A binding site made of exposed strands and their flanking loops poses a problem of chemical matching. On the auxin-binding protein from Noviherbaspirillum sedimenti, acids, bases and leucines lie side by side, and a nanobody must make up for the water it strips from each charge. Every structure and binding effect described here came from computational prediction, not experiment.

Target sequence: MQLQKIYSALAFLAVAGTSGCMSTPADLNLSLNRPTAQNKYVVKVHALADPIAINKMHAWEIQLKSPSGEPVPNARITVDGGMPQHLHGFPTQPKVTRELGDGRYLLEGMKFSMPGWWEIKLTIDSTIGTDKVTFNTLISQPATLARGGASAEKSF

Starting nanobody: QVQLQESGGGLVQPGGSLRLSCTASESISSLLDMGWYRQISGKERELVARINNSGSYTDYSDSVKGRFTITRDNTKNTVYLQMNSLKRGDTAVYYCNAFLFRGGVVQDIWGQGTQVTVSS

Structure prediction before any mutation:
Amino acid sequence: MQLQKIYSALAFLAVAGTSGCMSTPADLNLSLNRPTAQNKYVVKVHALADPIAINKMHAWEIQLKSPSGEPVPNARITVDGGMPQHLHGFPTQPKVTRELGDGRYLLEGMKFSMPGWWEIKLTIDSTIGTDKVTFNTLISQPATLARGGASAEKSF
Amino acid sequence: QVQLQESGGGLVQPGGSLRLSCTASESISSLLDMGWYRQISGKERELVARINNSGSYTDYSDSVKGRFTITRDNTKNTVYLQMNSLKRGDTAVYYCNAFLFRGGVVQDIWGQGTQVTVSS
């Protein structure tokens, strides 16, 4: 048995054993209802597709309130994000396309190109001021590929 | 093309119950959230409750939490609003709303409204 092949196999096992480098952080906040970083807003989001399919374009709704619970109209909301562990953004250009009334906003053009941890980063600007919030989502593999394992999961 | 038909409104005493129904005119495989809004006389239309296509997500306005329950039966293309412990302040026209995903964008559809009157 060649020493090079043994070290290569052990090195691959050690790399495989570093699944923590590829795993989702254990303390990730998965809440979809969060205050913004400076507490200027309370923001609630949800996908309008259930389940969320990998590589399928879909929309989200954003509910924007003041800390006292009043709806916040006329906000400018910009959207960024992607996969932190894969160093790429969204495969699309998601954006807020309509105000739905009652402090709610339609976010269109969302797409998750692969399973794993995705961030949705919002920058919010209104008469209350500018603030930011990040939402974390865990996007599962399709149920057909995971049939022998876990069942399909709710997207948030 | 897709139409929403509300039913179940009417007159009820304070503390009473009503169940609203909203049926889509055709099976909607490309859907999405459905919900109820209301317009109290002299006020703007406001959210009451919403439910997603699978029923795994619901949302309620604070004024109705614990009293109203939204449910959905996709075999009948119907969403329901069970309204318990009704108050005079719940008097309004109740509108059904649905989101429909077509051509890469979300379209919204509104019913014609059904009157709910809470009066002694």

Numbering runs sequentially along each chain, without an antibody scheme. Changes were always to the binder, and each trial was compared with the template, the best design up to then.

The first trial changed Ser54 to Ala, Phe101 to Leu and Asp108 to Asn. Ser54 in CDR2 had hydrogen-bonded to target Asp50. In CDR3, Phe101 had grazed target Met57 and His58, and Asp108 had formed a salt bridge with target Arg98. The variant likely lost heavily on binding, and no reliable pose emerged. Removing a hydroxyl and a charge may have cost two polar anchors.

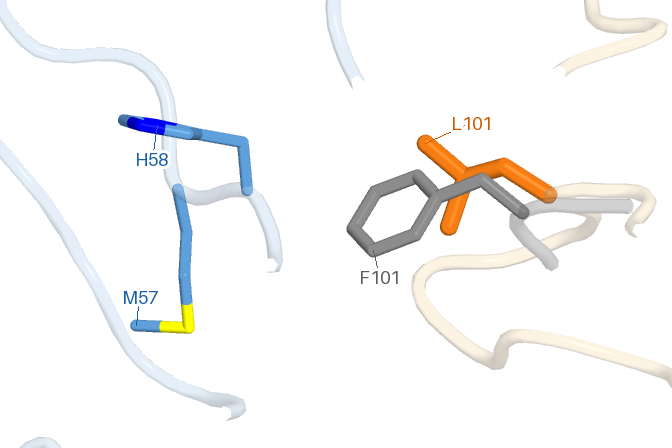
Phe101 to Leu near target Met57 and His58, overlaid on the template's pose, with the old side chain gray, the new one orange and target residues blue. The close-ups each come from a single predicted structure, whose polar contacts are dashed; only those that persist from model to model count as bonds in the text.

Next, Phe101 to Leu was paired with Asp33 to Glu. Asp33 in CDR1 had hydrogen-bonded to target His46 and rested on Leu48, close to the like-charged Glu61. Predicted affinity rose, and this became the template. Glu33 kept those contacts and also packed against His46, perhaps through its extra methylene, while Leu101 stayed peripheral. Binder Asp59 gained a salt bridge to target Arg104 as binder Tyr37 lost its hydrogen bond there.

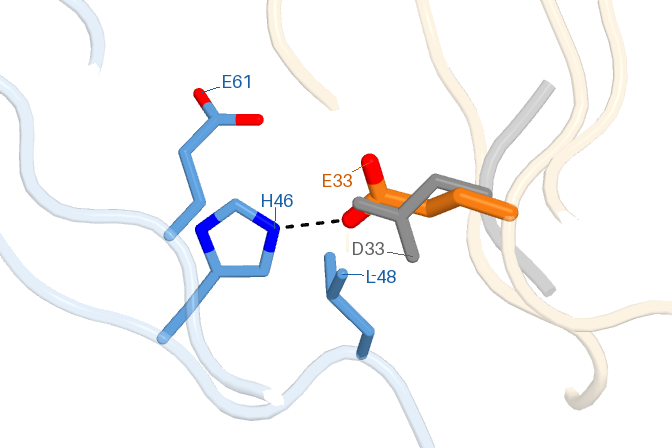
Asp33 to Glu beside target His46, Leu48 and Glu61.

The third trial changed Asp59 to Tyr and Asp108 to Leu. Asp59 in CDR2 had paired with target Lys44 and Arg104 and hydrogen-bonded to Gln63, while Asp108 had paired with target Arg98. The changes were likely very detrimental to binding. No convincing complex formed, plausibly because three target bases lost their counter-charges.

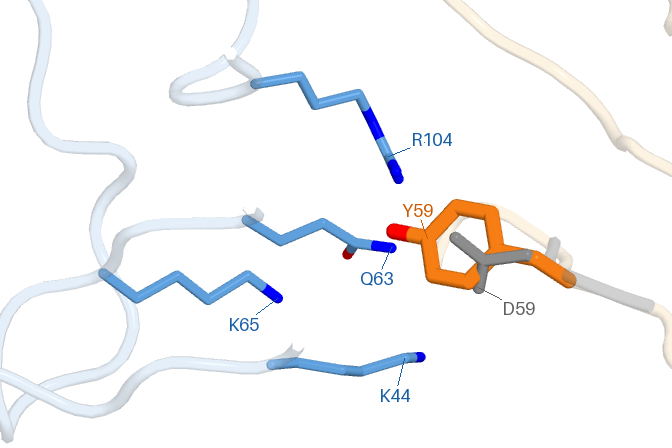
Asp59 to Tyr on the template's pose, with target Lys44, Gln63, Lys65 and Arg104.

Leu32 to Asn, Ser54 to Thr and Leu100 to Val followed. Leu32 had brushed target Leu48 and Ala49, Ser54 had bonded to target Asp50, and the binder's Leu100 had no lasting partner. Together they had little effect on predicted binding, and the template stayed. Thr54 preserved the hydrogen bond and Asn32 reached the backbone of target Leu48. The pose shifted, however, and losses such as the bridge from binder Asp59 to target Arg104 may have offset the gains.

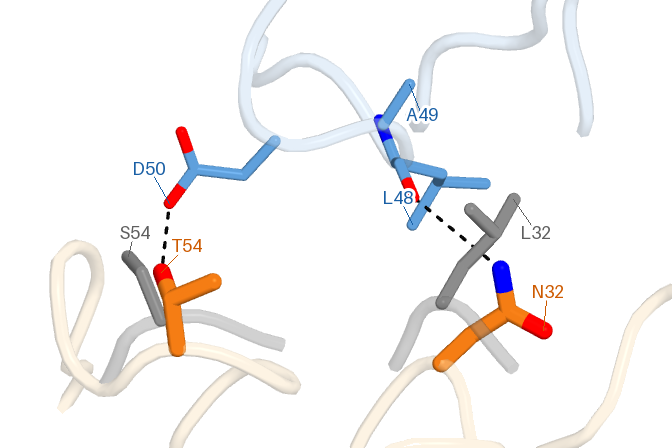
Ser54 to Thr and Leu32 to Asn beside target Leu48, Ala49 and Asp50.

The fifth trial changed Tyr57 to Gln and Leu101 to Met. Tyr57 in CDR2 had lain against target Lys44 and His46 and hydrogen-bonded to His46 and Gln63, whereas Leu101 had only skimmed the surface. This binder was expected to bind far less avidly, and its placement was uncertain. Glutamine can hydrogen-bond but lacks a broad, flat ring, a plausible reason for the loss.

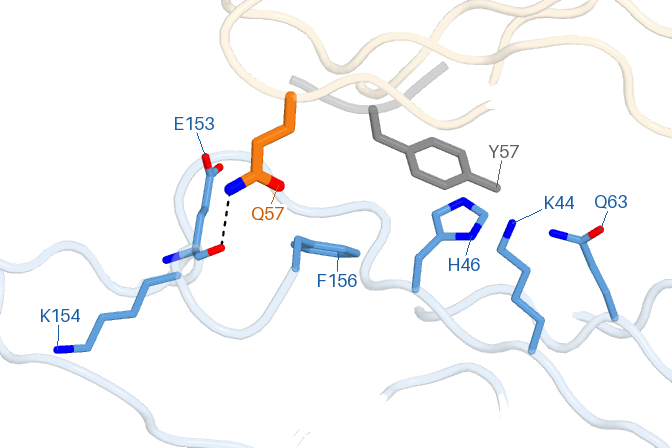
Tyr57 to Gln with target Lys44, His46 and Gln63.

Tyr57 to Phe, Asp59 to Asn and Leu101 to Phe came next, altering that same tyrosine, the acid facing target Lys44 and Arg104, and the peripheral leucine. The result was probably a much worse binder, with no dependable pose. Shapes were largely preserved at 57 and 59, which pointed to the missing hydroxyl, the missing charge or both.

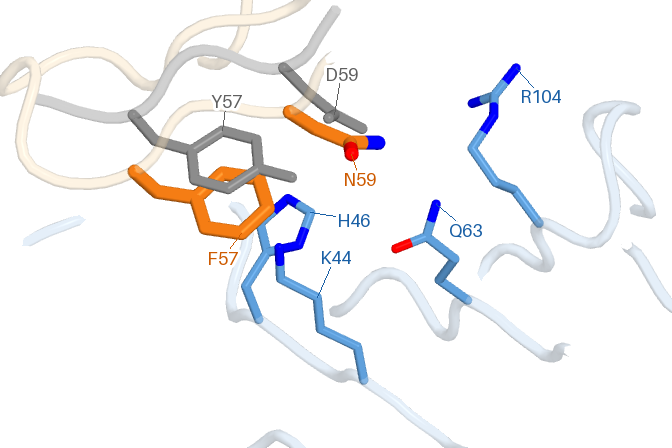
Tyr57 to Phe and Asp59 to Asn with target Lys44, His46, Gln63 and Arg104.

The seventh trial combined Tyr57 to Phe with Ser54 to Asp, at the serine bonded to target Asp50. Against the template, it likely lost by a wide margin, and it could not be placed reliably. Two facing carboxylates would be expected to repel, although the absent tyrosine hydroxyl could also have been responsible.

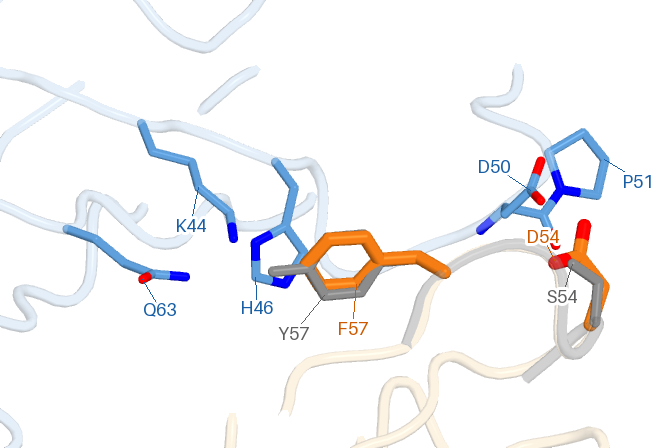
Tyr57 to Phe and Ser54 to Asp on the template's pose, with target Lys44, His46, Asp50 and Gln63.

Ser54 to Thr then returned alongside Val105 to Arg. The serine had engaged target Asp50, and Val105 in CDR3 had just reached target Glu108. Modelled affinity was raised, and both changes were carried forward. Thr54 kept the serine's contacts, and Arg105 remained only loosely near Glu108. Longer-range attraction may have helped, but the contacts did not explain the gain.

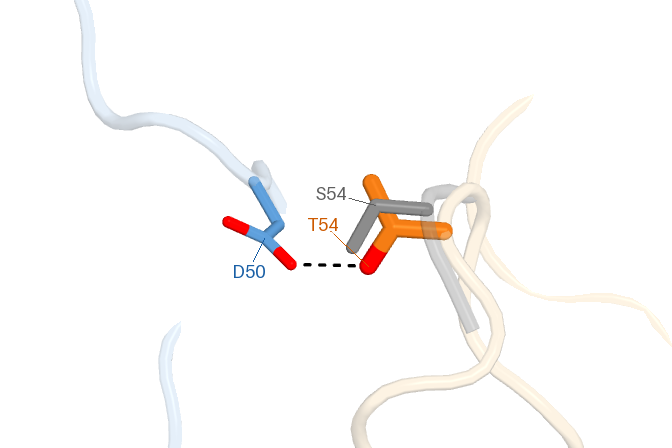
Ser54 to Thr beside target Asp50.

The ninth trial changed Leu31 to Phe and Phe99 to Leu. Leu31 in CDR1 had no stable partner, and Phe99 in CDR3 had rested on target Leu48. The pair was likely beneficial for binding and entered the template. Phe31 stayed free, while Leu99 touched target Leu48 and Leu100. The pose shifted, bringing framework Tyr37 and Arg45 against target Asp102 and restoring Tyr37's hydrogen bond to target Arg104. The smaller leucine may have allowed this reseating, though neither change was tested alone.

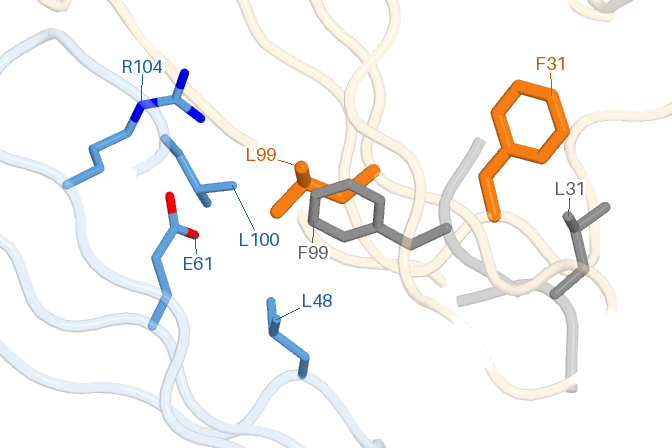
Phe99 to Leu and Leu31 to Phe with target Leu48, Glu61, Leu100 and Arg104.

Arg50 to Ser and Arg105 to Leu followed. Arg50 in CDR2 had packed against target His46 and paired with Glu61, while Arg105 now sat near the like-charged target Arg98. The changes severely impaired predicted binding. Neither replacement held a contact, and leaving Glu61 without its partner, near the binder's own Glu33, probably outweighed any relief from repulsion.

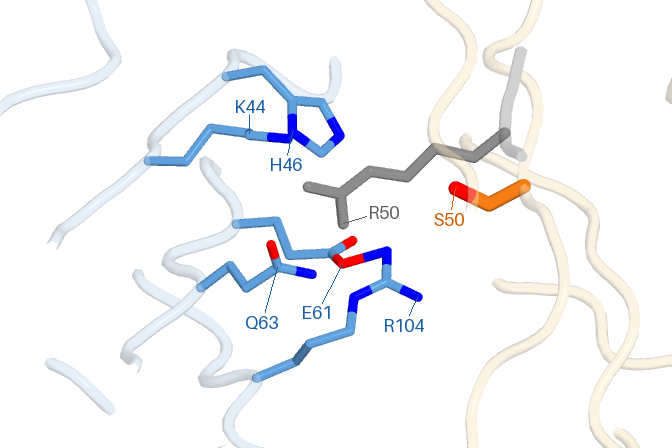
Arg50 to Ser with target Lys44, His46, Glu61, Gln63 and Arg104.

The eleventh trial changed Thr58 to Ile, Leu100 to Val and Asp108 to Glu. The first two had no steady partners, and Asp108 now lay against target Leu100 and paired with target Arg104. This binder was expected to bind more avidly and became the template. Ile58 and Val100 stayed out of contact, the new glutamate kept both partners, and binder Arg105 gained a salt bridge to target Glu108. The longer acid may have let CDR3 sit more favorably.

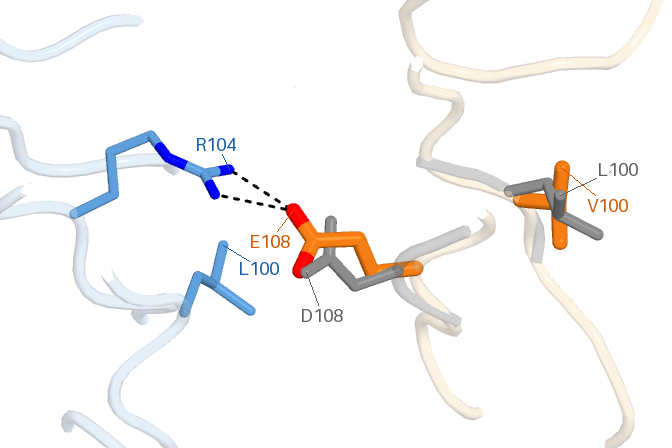
Asp108 to Glu and Leu100 to Val in the binder, with target Leu100 and Arg104.

Next came Leu32 to Glu and Glu108 to Asp. Leu32 had packed against target Leu48, and the binder's Glu108 against target Leu100 while pairing with Arg104. This was probably a worse binder. Both replacements kept their contacts, but the bonds from binder Tyr37 to target Arg104 and from binder Arg105 to target Glu108 disappeared. That fitted a role for the acid's length, although placing a charge against Leu48 could also have hurt.

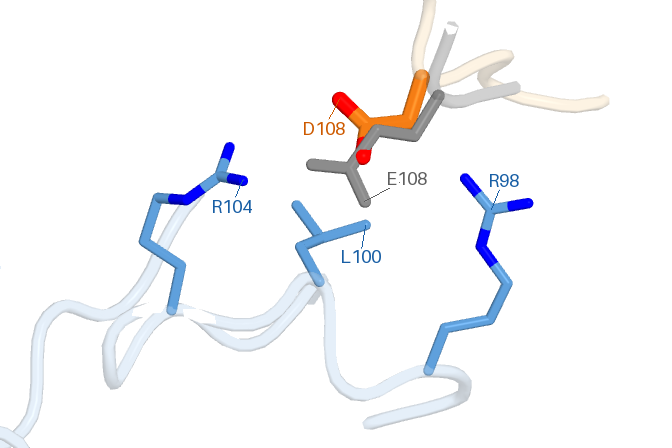
Binder Glu108 to Asp with target Arg98, Leu100 and Arg104.

The thirteenth trial changed Tyr57 to Leu and Glu108 to Tyr, replacing the partners of target His46 and Arg104, respectively. The variant likely lost badly on binding. In a shifted pose, Leu57 met target Gly101, Tyr108 bonded to target Glu108, and binder Leu32 and Glu33 left target Leu48. The original residues had apparently helped hold the binder in register.

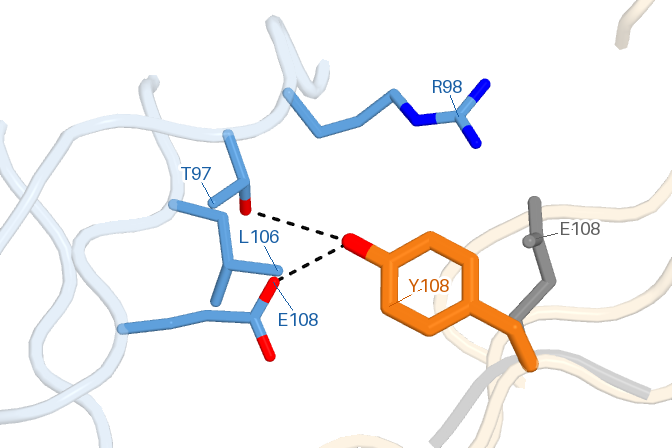
Binder Glu108 to Tyr with target Thr97, Arg98, Leu106 and Glu108, the old binder overlaid on the new pose.

Arg50 to Lys and Asp59 to Glu followed. Arg50 had engaged target His46, Glu61 and Gln63, close to the like-charged Lys44, with which Asp59 had paired. Predicted affinity hardly moved, so the template was retained. Lys50 kept only the Glu61 bridge, Glu59 held Lys44 and took over Gln63, and binder Tyr57 lost its hydrogen bond to His46. Conserving both charges seemed to matter more than exact shape.

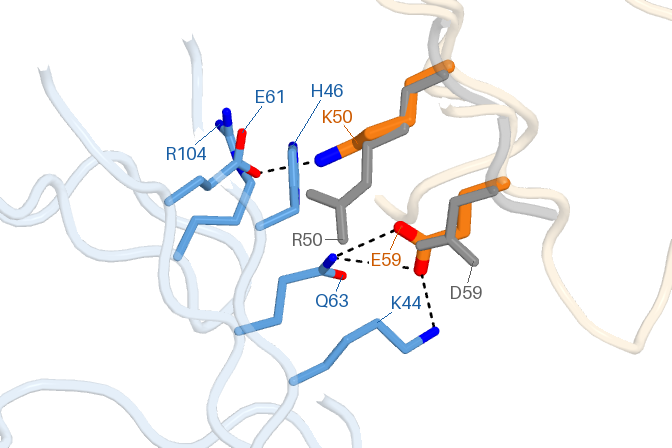
Arg50 to Lys and Asp59 to Glu with target Lys44, His46, Glu61, Gln63 and Arg104.

The fifteenth trial changed Thr54 to Gln and Tyr57 to Glu, at the residues that had both bonded to and packed against target Asp50 and His46, respectively. The pair was likely very damaging to binding and gave no trustworthy pose. Glutamine may have been too long for its place, and glutamate offered no ring.

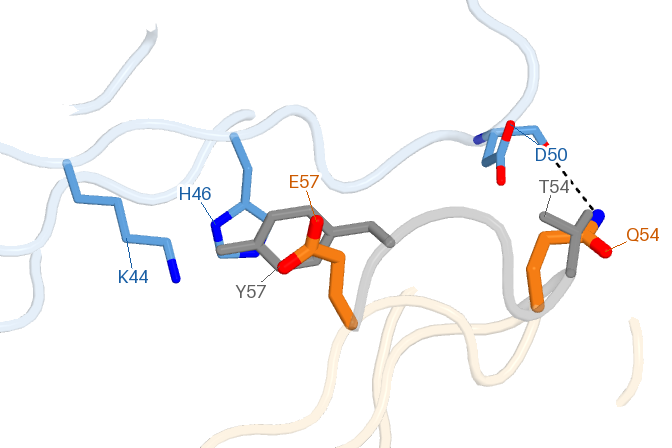
Tyr57 to Glu and Thr54 to Gln with target Lys44, His46 and Asp50.

Glu33 to Arg, Thr54 to Met and Asp59 to Glu were then combined. Glu33 had engaged target His46 and Leu48, Thr54 target Asp50, and Asp59 target Lys44. The changes sharply weakened modelled binding, leaving no settled pose. Since Glu59 had appeared in a neutral variant, suspicion fell on the charge reversal at 33 or the lost hydroxyl at 54.

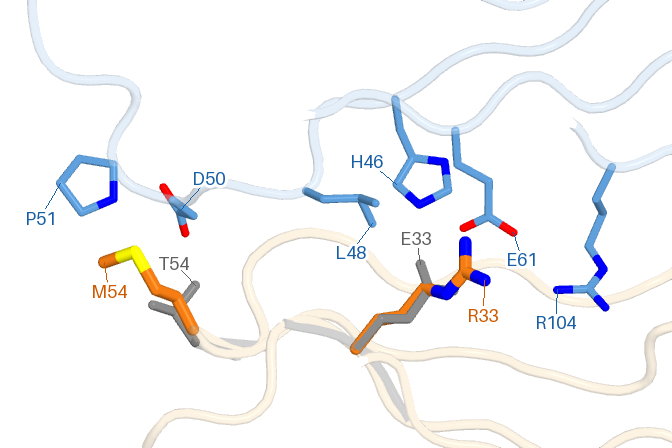
Glu33 to Arg and Thr54 to Met on the template's pose, with target His46, Leu48, Asp50 and Glu61.

The best design was the one from the eleventh trial, predicted to bind far better than the start through a confidently modelled interface. It carried Phe31, Glu33, Thr54, Ile58, Leu99, Val100, Leu101, Arg105 and Glu108.

Final nanobody: QVQLQESGGGLVQPGGSLRLSCTASESISSFLEMGWYRQISGKERELVARINNTGSYIDYSDSVKGRFTITRDNTKNTVYLQMNSLKRGDTAVYYCNALVLRGGRVQEIWGQGTQVTVSS

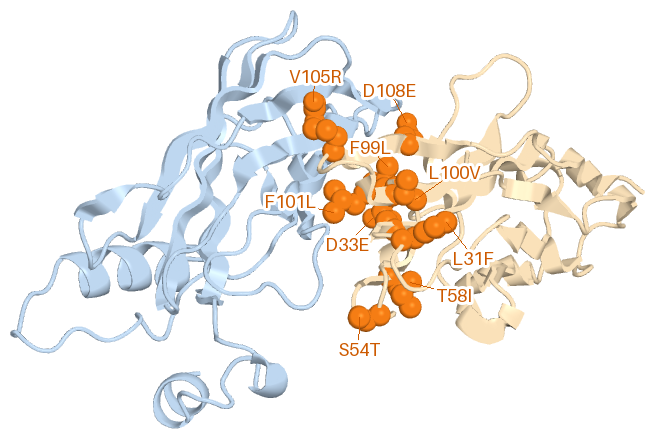
The final complex, target pale blue and binder pale orange, with side chains that differ from the start as orange spheres.

Although no change was tested alone, the predictions favor a consistent chemistry. In CDR2, they favor a base at 50 for target Glu61, a small hydroxyl side chain at 54 for target Asp50, tyrosine at 57 for target His46, and an acid at 59 for target Lys44. Binder Leu32, Glu33 and Leu99 cover target Leu48, with Glu33 also bonding to His46. In CDR3, the predictions favor an acid at 108, preferably glutamate, for target Arg104, and arginine at 105 for target Glu108. Framework Tyr37 and Arg45 add contacts to target Arg104 and Asp102. The changes to avoid are those that recurred in large predicted losses or broke a key pairing: replacing Tyr57, removing the hydroxyl at 54, and neutralizing position 50, 59 or 108.